# Nanobody substitutions against a DUF1579 protein

The target, a DUF1579 domain-containing protein from Planctomycetota: MDPDKPDRSEGAITASGNAVLYRWSHGGKEHNGKMEFAGQPAALRASWVDTFHAAEGLTLHGFLQHGVMHLFGTYPAGNGVEWGWQIEVDTRDRESFGLRMFNVVPAEGPVPAVALLATR

The starting nanobody: QVQLQESGGGLVQAGGSLRLSCAASGTTYSINYMGWYRQAPGKERELVAGILRTGNTDYADSVKSRFTISRDNAKNTVYLQMNSLKPEDTAVYYCAAERRATEEDIYWGQGTQVTVSS

Computed backbone of the complex, before any changes:
């Protein structure tokens, strides 16, 4: 995935602005996700479900800076090891929103996993 | 830097079963996704099943309920149990491993032939 050439898809932001929904594909199969946001700009929390990456859900924490939400969580990667998951949500554009996700792995740190521009 | 060793293919009658295995070696600590693709003569390679390190699975609709993917993270090995095989399942099956679930940085096995006779 080239972060400078995001995949394009369809998405929505709820009327209150407290959630985003989106679609994306891998291996020819369609997937979707939802993030629900709560808290304050300096101390955000998000509940994230994605049919591929986080089917049972993941709680993320972060902050809003310069119009972009920065969110982080961890998940069990097996053998008693946790990996990180980092998400940037950019809702500054009126007709779309951007999602960038990173798999934070041992010895390499953040590796780009998803780059998406969802038309609303 | 990552090598994939496939096994378990062969000839089987329709309605039969096969179990494919794929072991990853080399610098495997960053592999998040392992899976199986297949390619029949004259057709494009298609996803059959995949599994994330977390255990989340994904299946092509045509094999859902008949095929089961699993993985052993300690051995960096993925398995595909194929039941109720049909002639249309005949293809070369390729193991794939990805650092990300985005089809970038994909490592491929050599492929193993599965032939289902009627």
């Amino acid at each position: 995935m080239d972060p400078d050439k995001p995949d394009r898809s369809e998405g929505a932001i709820t009327a209150s602005g407290n959630a985003v929904l989106y679609r994306w594909s891998h291996g020819g199969k369609e997937h979707n996700g939802k993030m629900e946001f709560a808290g304050q700009p300096a101390a955000l929390r998000a509940s994230w479900v994605d049919t591929f990456h986080a089917a049972e859900g993941l709680t993320l924490h972060g902050f809003l800076q310069h119009g972009v939400m920065h969110l982080f969580g961890t998940y069990p990667a097996g053998n008693g090891v946790e990996w990180g998951w980092q998400i940037e949500v950019d809702t500054r554009d009126r007709e779309s929103f951007g999602l960038r996700m990173f798999n934070v792995v041992p010895a390499e740190g953040p590796v780009p996993a998803v780059a998406l521009l969802a038309t609303r | 830097q990552v090598q994939l060793q496939e096994s378990g293919g062969g000839l089987v009658q329709a309605g039969g079963s096969l179990r494919l295995s794929c072991a990853a070696s080399g610098t495997t600590y960053s592999i998040n996704y392992m899976g199986w693709y297949r390619q029949a003569p004259g057709k494009e390679r298609e996803l059959v099943a995949g599994i994330l390190r977390t255990g989340n699975t994904d299946y092509a609709d045509s094999v859902k309920s008949r095929f089961t993917i699993s993985r052993d993270n300690a051995k960096n090995t993925v398995y595909l149990q194929m039941n109720s095989l049909k002639p249309e399942d005949t293809a070369v099956y390729y193991c794939a491993a990805e650092r990300r679930a985005t089809e970038e940085d994909i490592y491929w096995g050599q492929g193993t032939q599965v032939t289902v006779s009627s």

The site includes target strand residues such as H26, K29, Y75, W83, E108 and V111 to A113, along with loop residues such as G27, F52 and H53. Numbering runs sequentially along each chain, without an antibody scheme. All structures and outcomes here are computed predictions, and none comes from an assay.

Each mutant is built from, and compared with, the best design so far, called the reference. Initially that is the starting nanobody, which cannot be placed reliably on the target.

## Across the binding loops

What does T to S at position 102, in CDR3, do?

The mutant ranks lower. Serine keeps threonine's hydroxyl and drops its methyl group, but neither design has a dependable pose, so contacts cannot explain the difference.

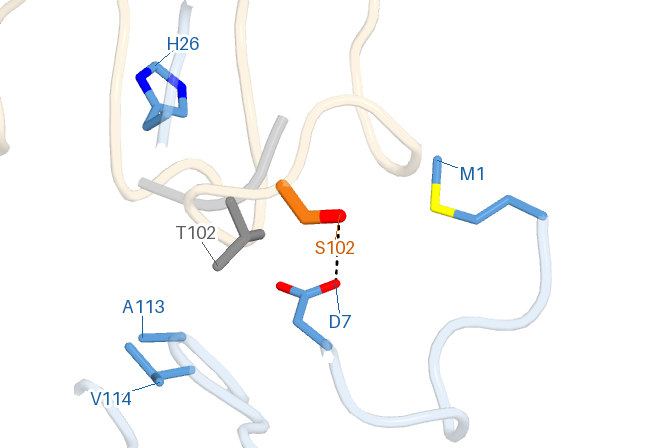
T to S at position 102 near target H26, A113 and V114, with the old side chain gray, the new one orange and target residues blue. In every panel, a dashed line is a polar contact in that particular model; the text follows the consensus of the predictions, so the two can differ.

What if T to S at position 102 is combined with L to T at position 52, in CDR2?

This pair also ranks below the reference. Threonine is smaller and more polar than leucine, but the placement stays uncertain and its own effect cannot be read from contacts.

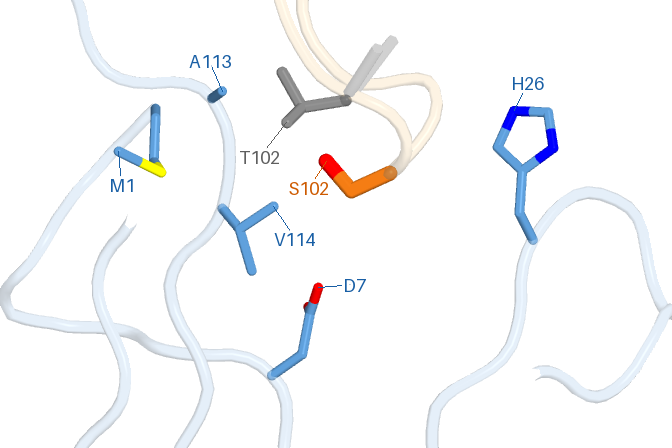
T to S at position 102 in the double mutant, near target H26, A113 and V114.

How do Y to S at position 29, in CDR1, and T to A at position 54, in CDR2, fare together?

The mutant is expected to be a stronger binder and becomes the reference. A credible pose now emerges, with binder S29 grazing target W83 and V105 and binder A54 resting against target Y75. Smaller side chains may let the loops settle closer, though neither substitution can be credited alone.

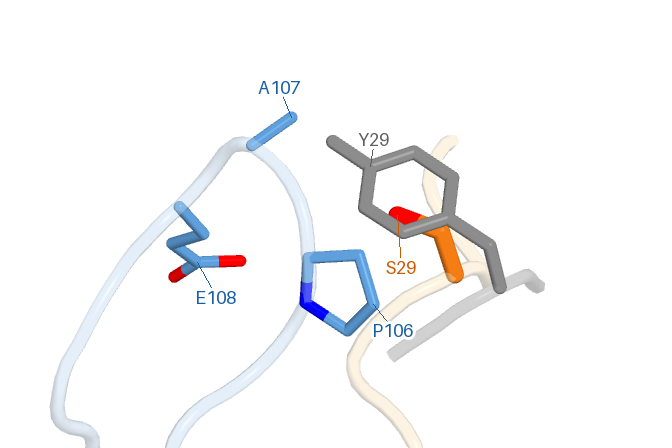
Y to S at position 29, with target P106, A107 and E108.

What follows from L to Y at position 52 with E to I at position 98, in CDR3?

The ranking drops sharply. In the reference, binder L52 lies against target F52 and H53, and binder E98 hydrogen-bonds to target H26. The mutant has no reliable pose. Isoleucine cannot make that bond and tyrosine may crowd the aromatic rings, so either could be responsible.

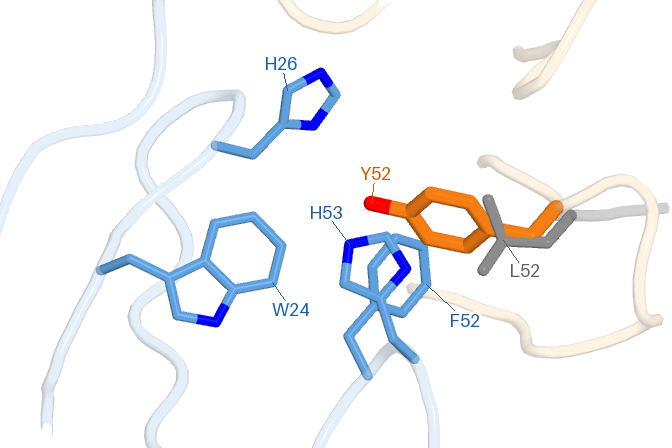
L to Y at position 52, laid onto the earlier design's pose, with target W24, H26, F52 and H53.

What is the effect of R to G at position 100, in CDR3?

This mutant ranks higher and takes over as the reference. The arginine leans on target P112, whereas glycine only brushes V111 and P112. Neighboring binder A101, however, now touches P112 and forms a backbone-to-backbone hydrogen bond with it, while binder R53 loses target A77. Glycine's flexibility probably helps the loop lie along the target strand.

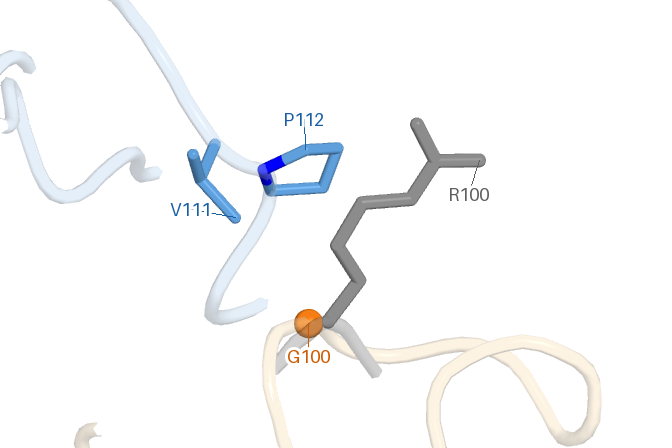
R to G at position 100, beside target V111 and P112.

## Around target H26 and F52

How does the binder respond to Y to D at position 33, in CDR1, plus N to D at position 56, in CDR2?

A much weaker binder is expected. In the reference, binder Y33 sits against target H26 and F52, and binder N56 hydrogen-bonds to the backbone of target F52 and H53. The mutant cannot be placed with confidence. Losing an aromatic ring, losing an amide donor and adding negative charge are all plausible causes, and this pair does not separate them.

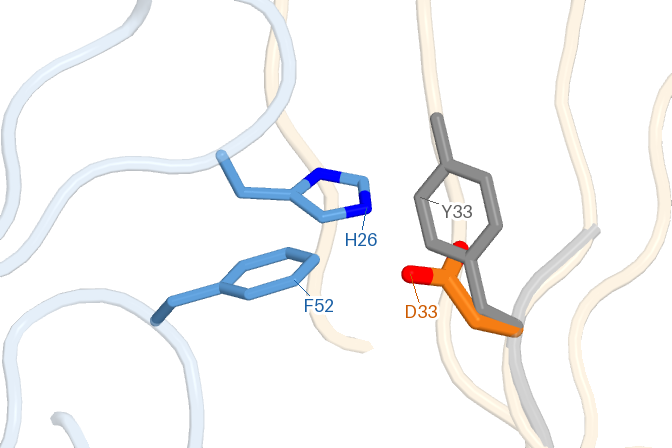
Y to D at position 33, laid onto the earlier design's pose, with target H26 and F52.

What about E to H at position 98?

It ranks far lower. The glutamate's hydrogen bond to target H26 gives way to an uncertain pose. Histidine can form hydrogen bonds too, but its ring probably cannot reproduce the carboxylate's reach or charge.

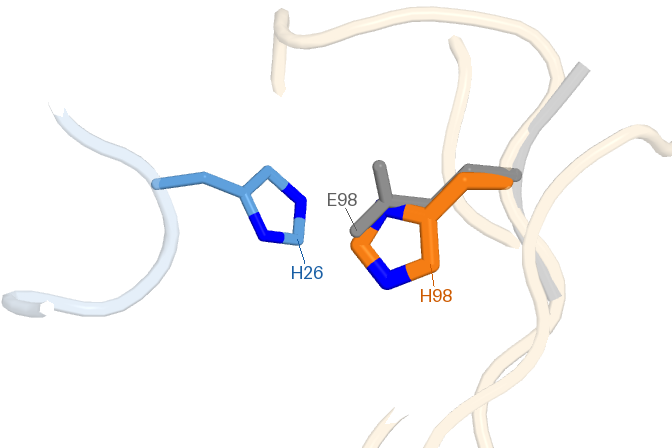
E to H at position 98, laid onto the earlier design's pose, with target H26.

And E to S at position 98?

Again the prediction is a much weaker binder. No dependable pose remains, and serine is likely too short to reach target H26. Together with the histidine result, this suggests that the position needs glutamate's particular length and chemistry, beyond simple polarity.

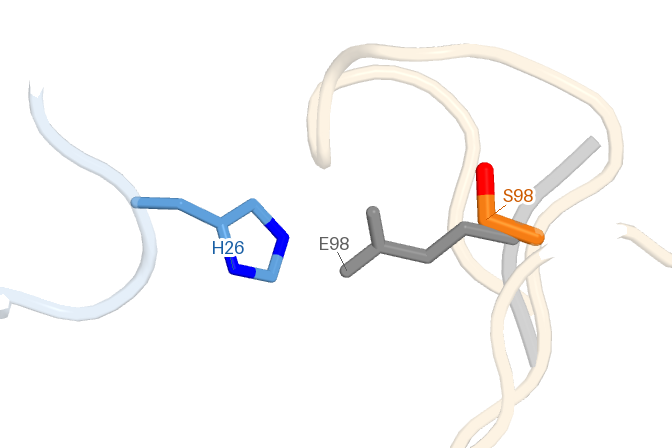
E to S at position 98, laid onto the earlier design's pose, with target H26.

## Along the target's 103 to 113 stretch

What happens with R to P at position 99, in CDR3?

The mutant falls in the ranking. Arginine forms a salt bridge with target E108 and lies against V111, while proline only skims target N103 and V111. Binder A101 also loses its backbone bond to P112 and its packing with P112 and A113. Proline removes the charge and probably bends the loop away from the strand.

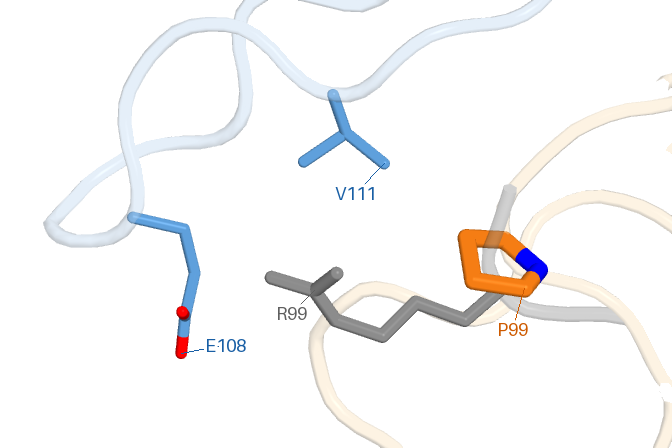
R to P at position 99, with target E108 and V111.

Where do N to L at position 32, in CDR1, and T to Y at position 57, in CDR2, leave the design?

They leave it ranked below the reference. Binder N32 nestles against target W83, but leucine makes only glancing contact with that ring and its neighbors. Binder T57 grazes target F52, and tyrosine finds no lasting partner.

Elsewhere, binder R53 regains target A77 and binder A101 meets target W24 and H26. However, A101 loses its backbone bond to P112, and binder D58 loses its hydrogen bond to target H31 and its packing with F52. The larger residues seem to shift the fit, though their separate effects are unknown.

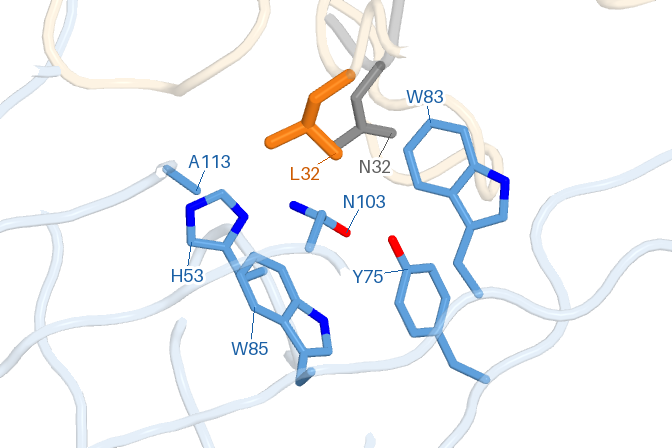
N to L at position 32, with target H53, Y75, W83 and N103.

What comes of T to N at position 102?

A stronger binder is expected, and this mutant is the new reference. Threonine has no steady partner, whereas asparagine sits against target A113 and hydrogen-bonds to its backbone. Binder E103 gains contact with target H26 and a hydrogen bond to the G27 backbone, and binder R53 meets A77.

In exchange, binder S30 loses its hydrogen bond to target E108, and binder A101 lets go of P112. The amide appears to offer a reach that threonine and serine lack, anchoring CDR3 in a new way.

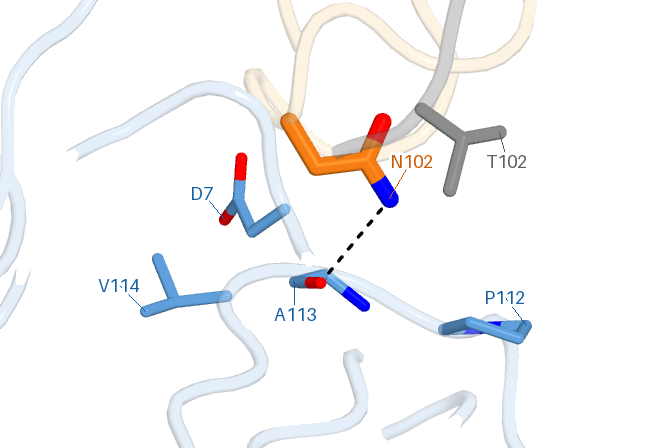
T to N at position 102, with the old binder laid onto the new pose and target P112, A113 and V114 drawn.

How does S to Y at position 30, in CDR1, compare?

It ranks lower. Serine rests on target V105, while tyrosine reaches V111. Binder S29 gains packing against target E108, but binder R99 loses its salt bridge to that residue. The ring may be intruding on the space that R99 uses.

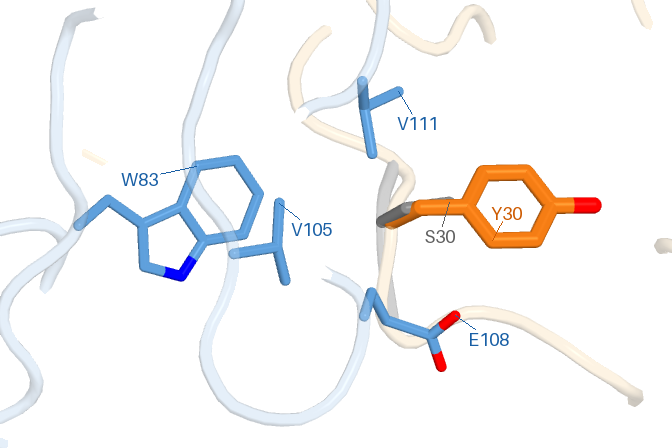
S to Y at position 30, with target W83, V105, E108 and V111.

What does E to M at position 104, in CDR3, bring?

The mutant is expected to bind much more weakly. Glutamate only brushes target K5, and methionine has no steady contact. Binder S30 regains its hydrogen bond to E108, but binder D58 loses a salt bridge to target K29 and binder N102 loses its packing on A113. The negative charge may help at a distance, although the local contacts do not explain so large a drop.

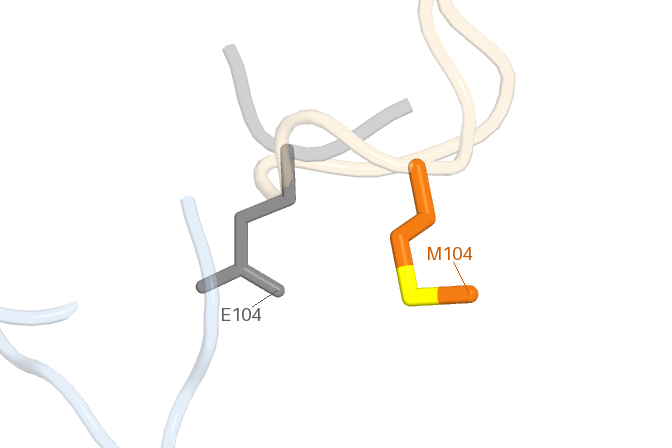
E to M at position 104, with the old binder laid onto the new pose and no target residue close enough to draw.

## CDR2 and the aromatic patch

What is the outcome of R to W at position 53, in CDR2?

The mutant ranks far below the reference. Arginine and tryptophan both lie against target A77 and W83, so the contacts leave the result unexplained.

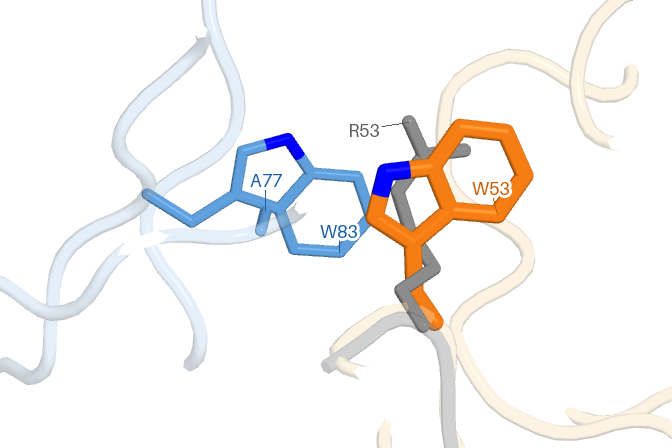
R to W at position 53, with target A77 and W83.

How does R to I at position 53 fare?

It too is expected to be a much weaker binder. Isoleucine keeps the contacts with target A77 and W83, and binder N32 gains a hydrogen bond to target N103. Yet binder D58 loses its packing with target F52, N102 its packing with A113, and framework D61 its salt bridge to target K29. Since both hydrophobic replacements fall far, arginine's charge or flexibility probably matters, perhaps through attraction to the W83 ring.

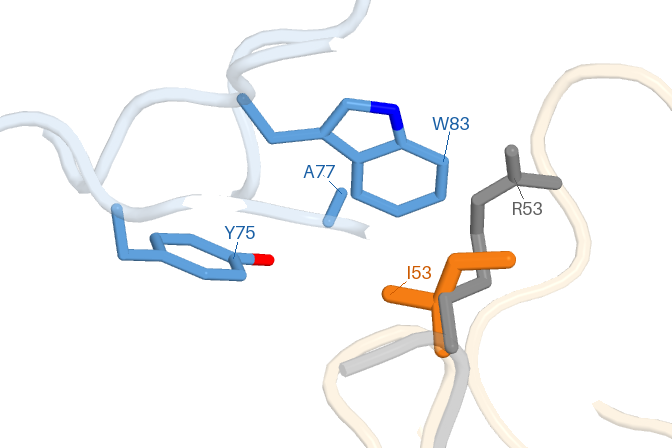
R to I at position 53, with target Y75, A77 and W83.

What results from S to G at position 29 with L to N at position 52?

The ranking falls steeply. In this reference, binder S29 hydrogen-bonds to target E108, while glycine has no hydroxyl and merely grazes W83 and V105. Asparagine trades leucine's snug fit against target F52 and H53 for a light touch on F52. Binder N102 also loses its packing on A113. Both substitutions give up contacts, so the blame cannot be assigned.

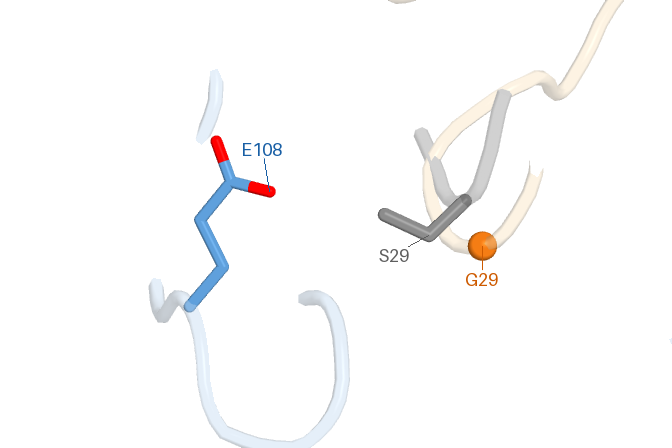
S to G at position 29, with target E108.

What about L to E at position 52 alongside Y to L at position 59, both in CDR2?

This mutant is expected to be a weaker binder. Glutamate still lies against target F52 and now hydrogen-bonds to H53. Binder position 59 keeps its hydrogen bond to target K29, which uses the binder's backbone. Binder N56 swaps its hydrogen bond to the F52 backbone for simple packing. Burying a charge beside F52 may cost more than the new bond returns, but losing the tyrosine could also contribute.

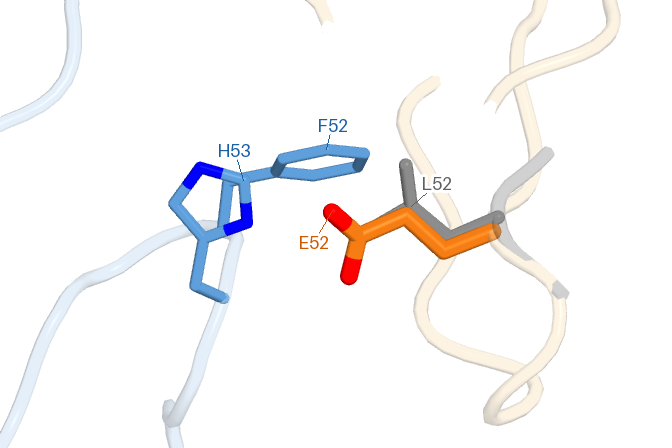
L to E at position 52, with target F52 and H53.

What does L to G at position 52 do on its own?

It ranks far lower. The side chain that meets target F52 and H53 is gone, and the pose becomes unreliable. This single substitution suggests that leucine's nonpolar bulk helps seat CDR2, consistent with the lower ranking of every pair that replaces it.

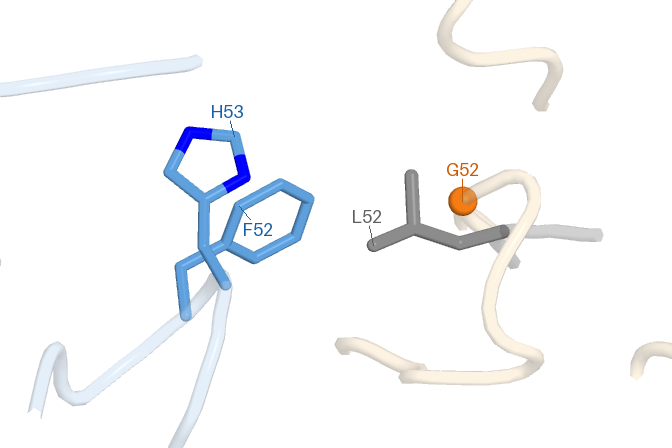
L to G at position 52, with target F52 and H53.

## What this target asks of a binder

The best design carries Y to S at position 29, T to A at position 54, R to G at position 100 and T to N at position 102. It ranks far above the start and has a confidently predicted interface.

Its sequence: QVQLQESGGGLVQAGGSLRLSCAASGTTSSINYMGWYRQAPGKERELVAGILRAGNTDYADSVKSRFTISRDNAKNTVYLQMNSLKPEDTAVYYCAAERGANEEDIYWGQGTQVTVSS

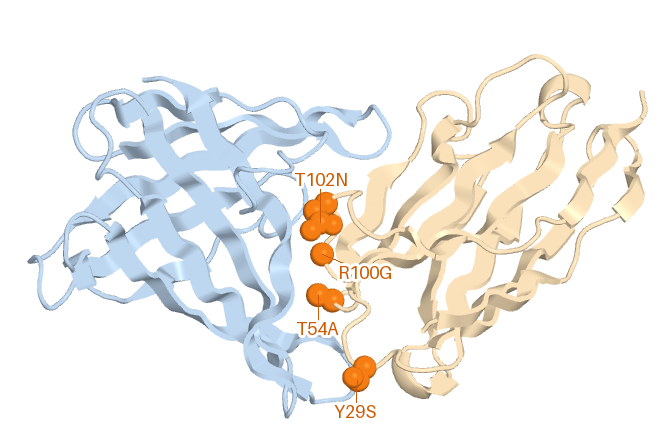
The final complex, with the target pale blue, the binder pale orange and side chains that differ from the start as orange spheres.

The predictions favor a binder that covers the target's aromatic residues, with leucine at position 52 against F52 and H53, and arginine at 53 against A77 and W83. Binder Y33 against target H26 and F52, N32 against W83 and N56 at the F52 backbone also belong to this interface, though they change only in paired substitutions.

In CDR3, they favor glutamate at 98 for target H26, arginine at 99 for E108, flexible glycine at 100 and asparagine at 102 for the A113 backbone. Glutamate is also preferred at 104, despite its slight contact. Small residues suit binder positions 29, 30 and 54, with the evidence for 29 and 54 being joint. Binder D58 and D61 supply the negative charge that meets target K29.

The predictions argue against replacing binder E98, stripping the side chain from 52, and placing hydrophobic residues at 53 or 104, proline at 99 or a bulky ring at 30. A new contact is not enough when the substitution disturbs others across the interface.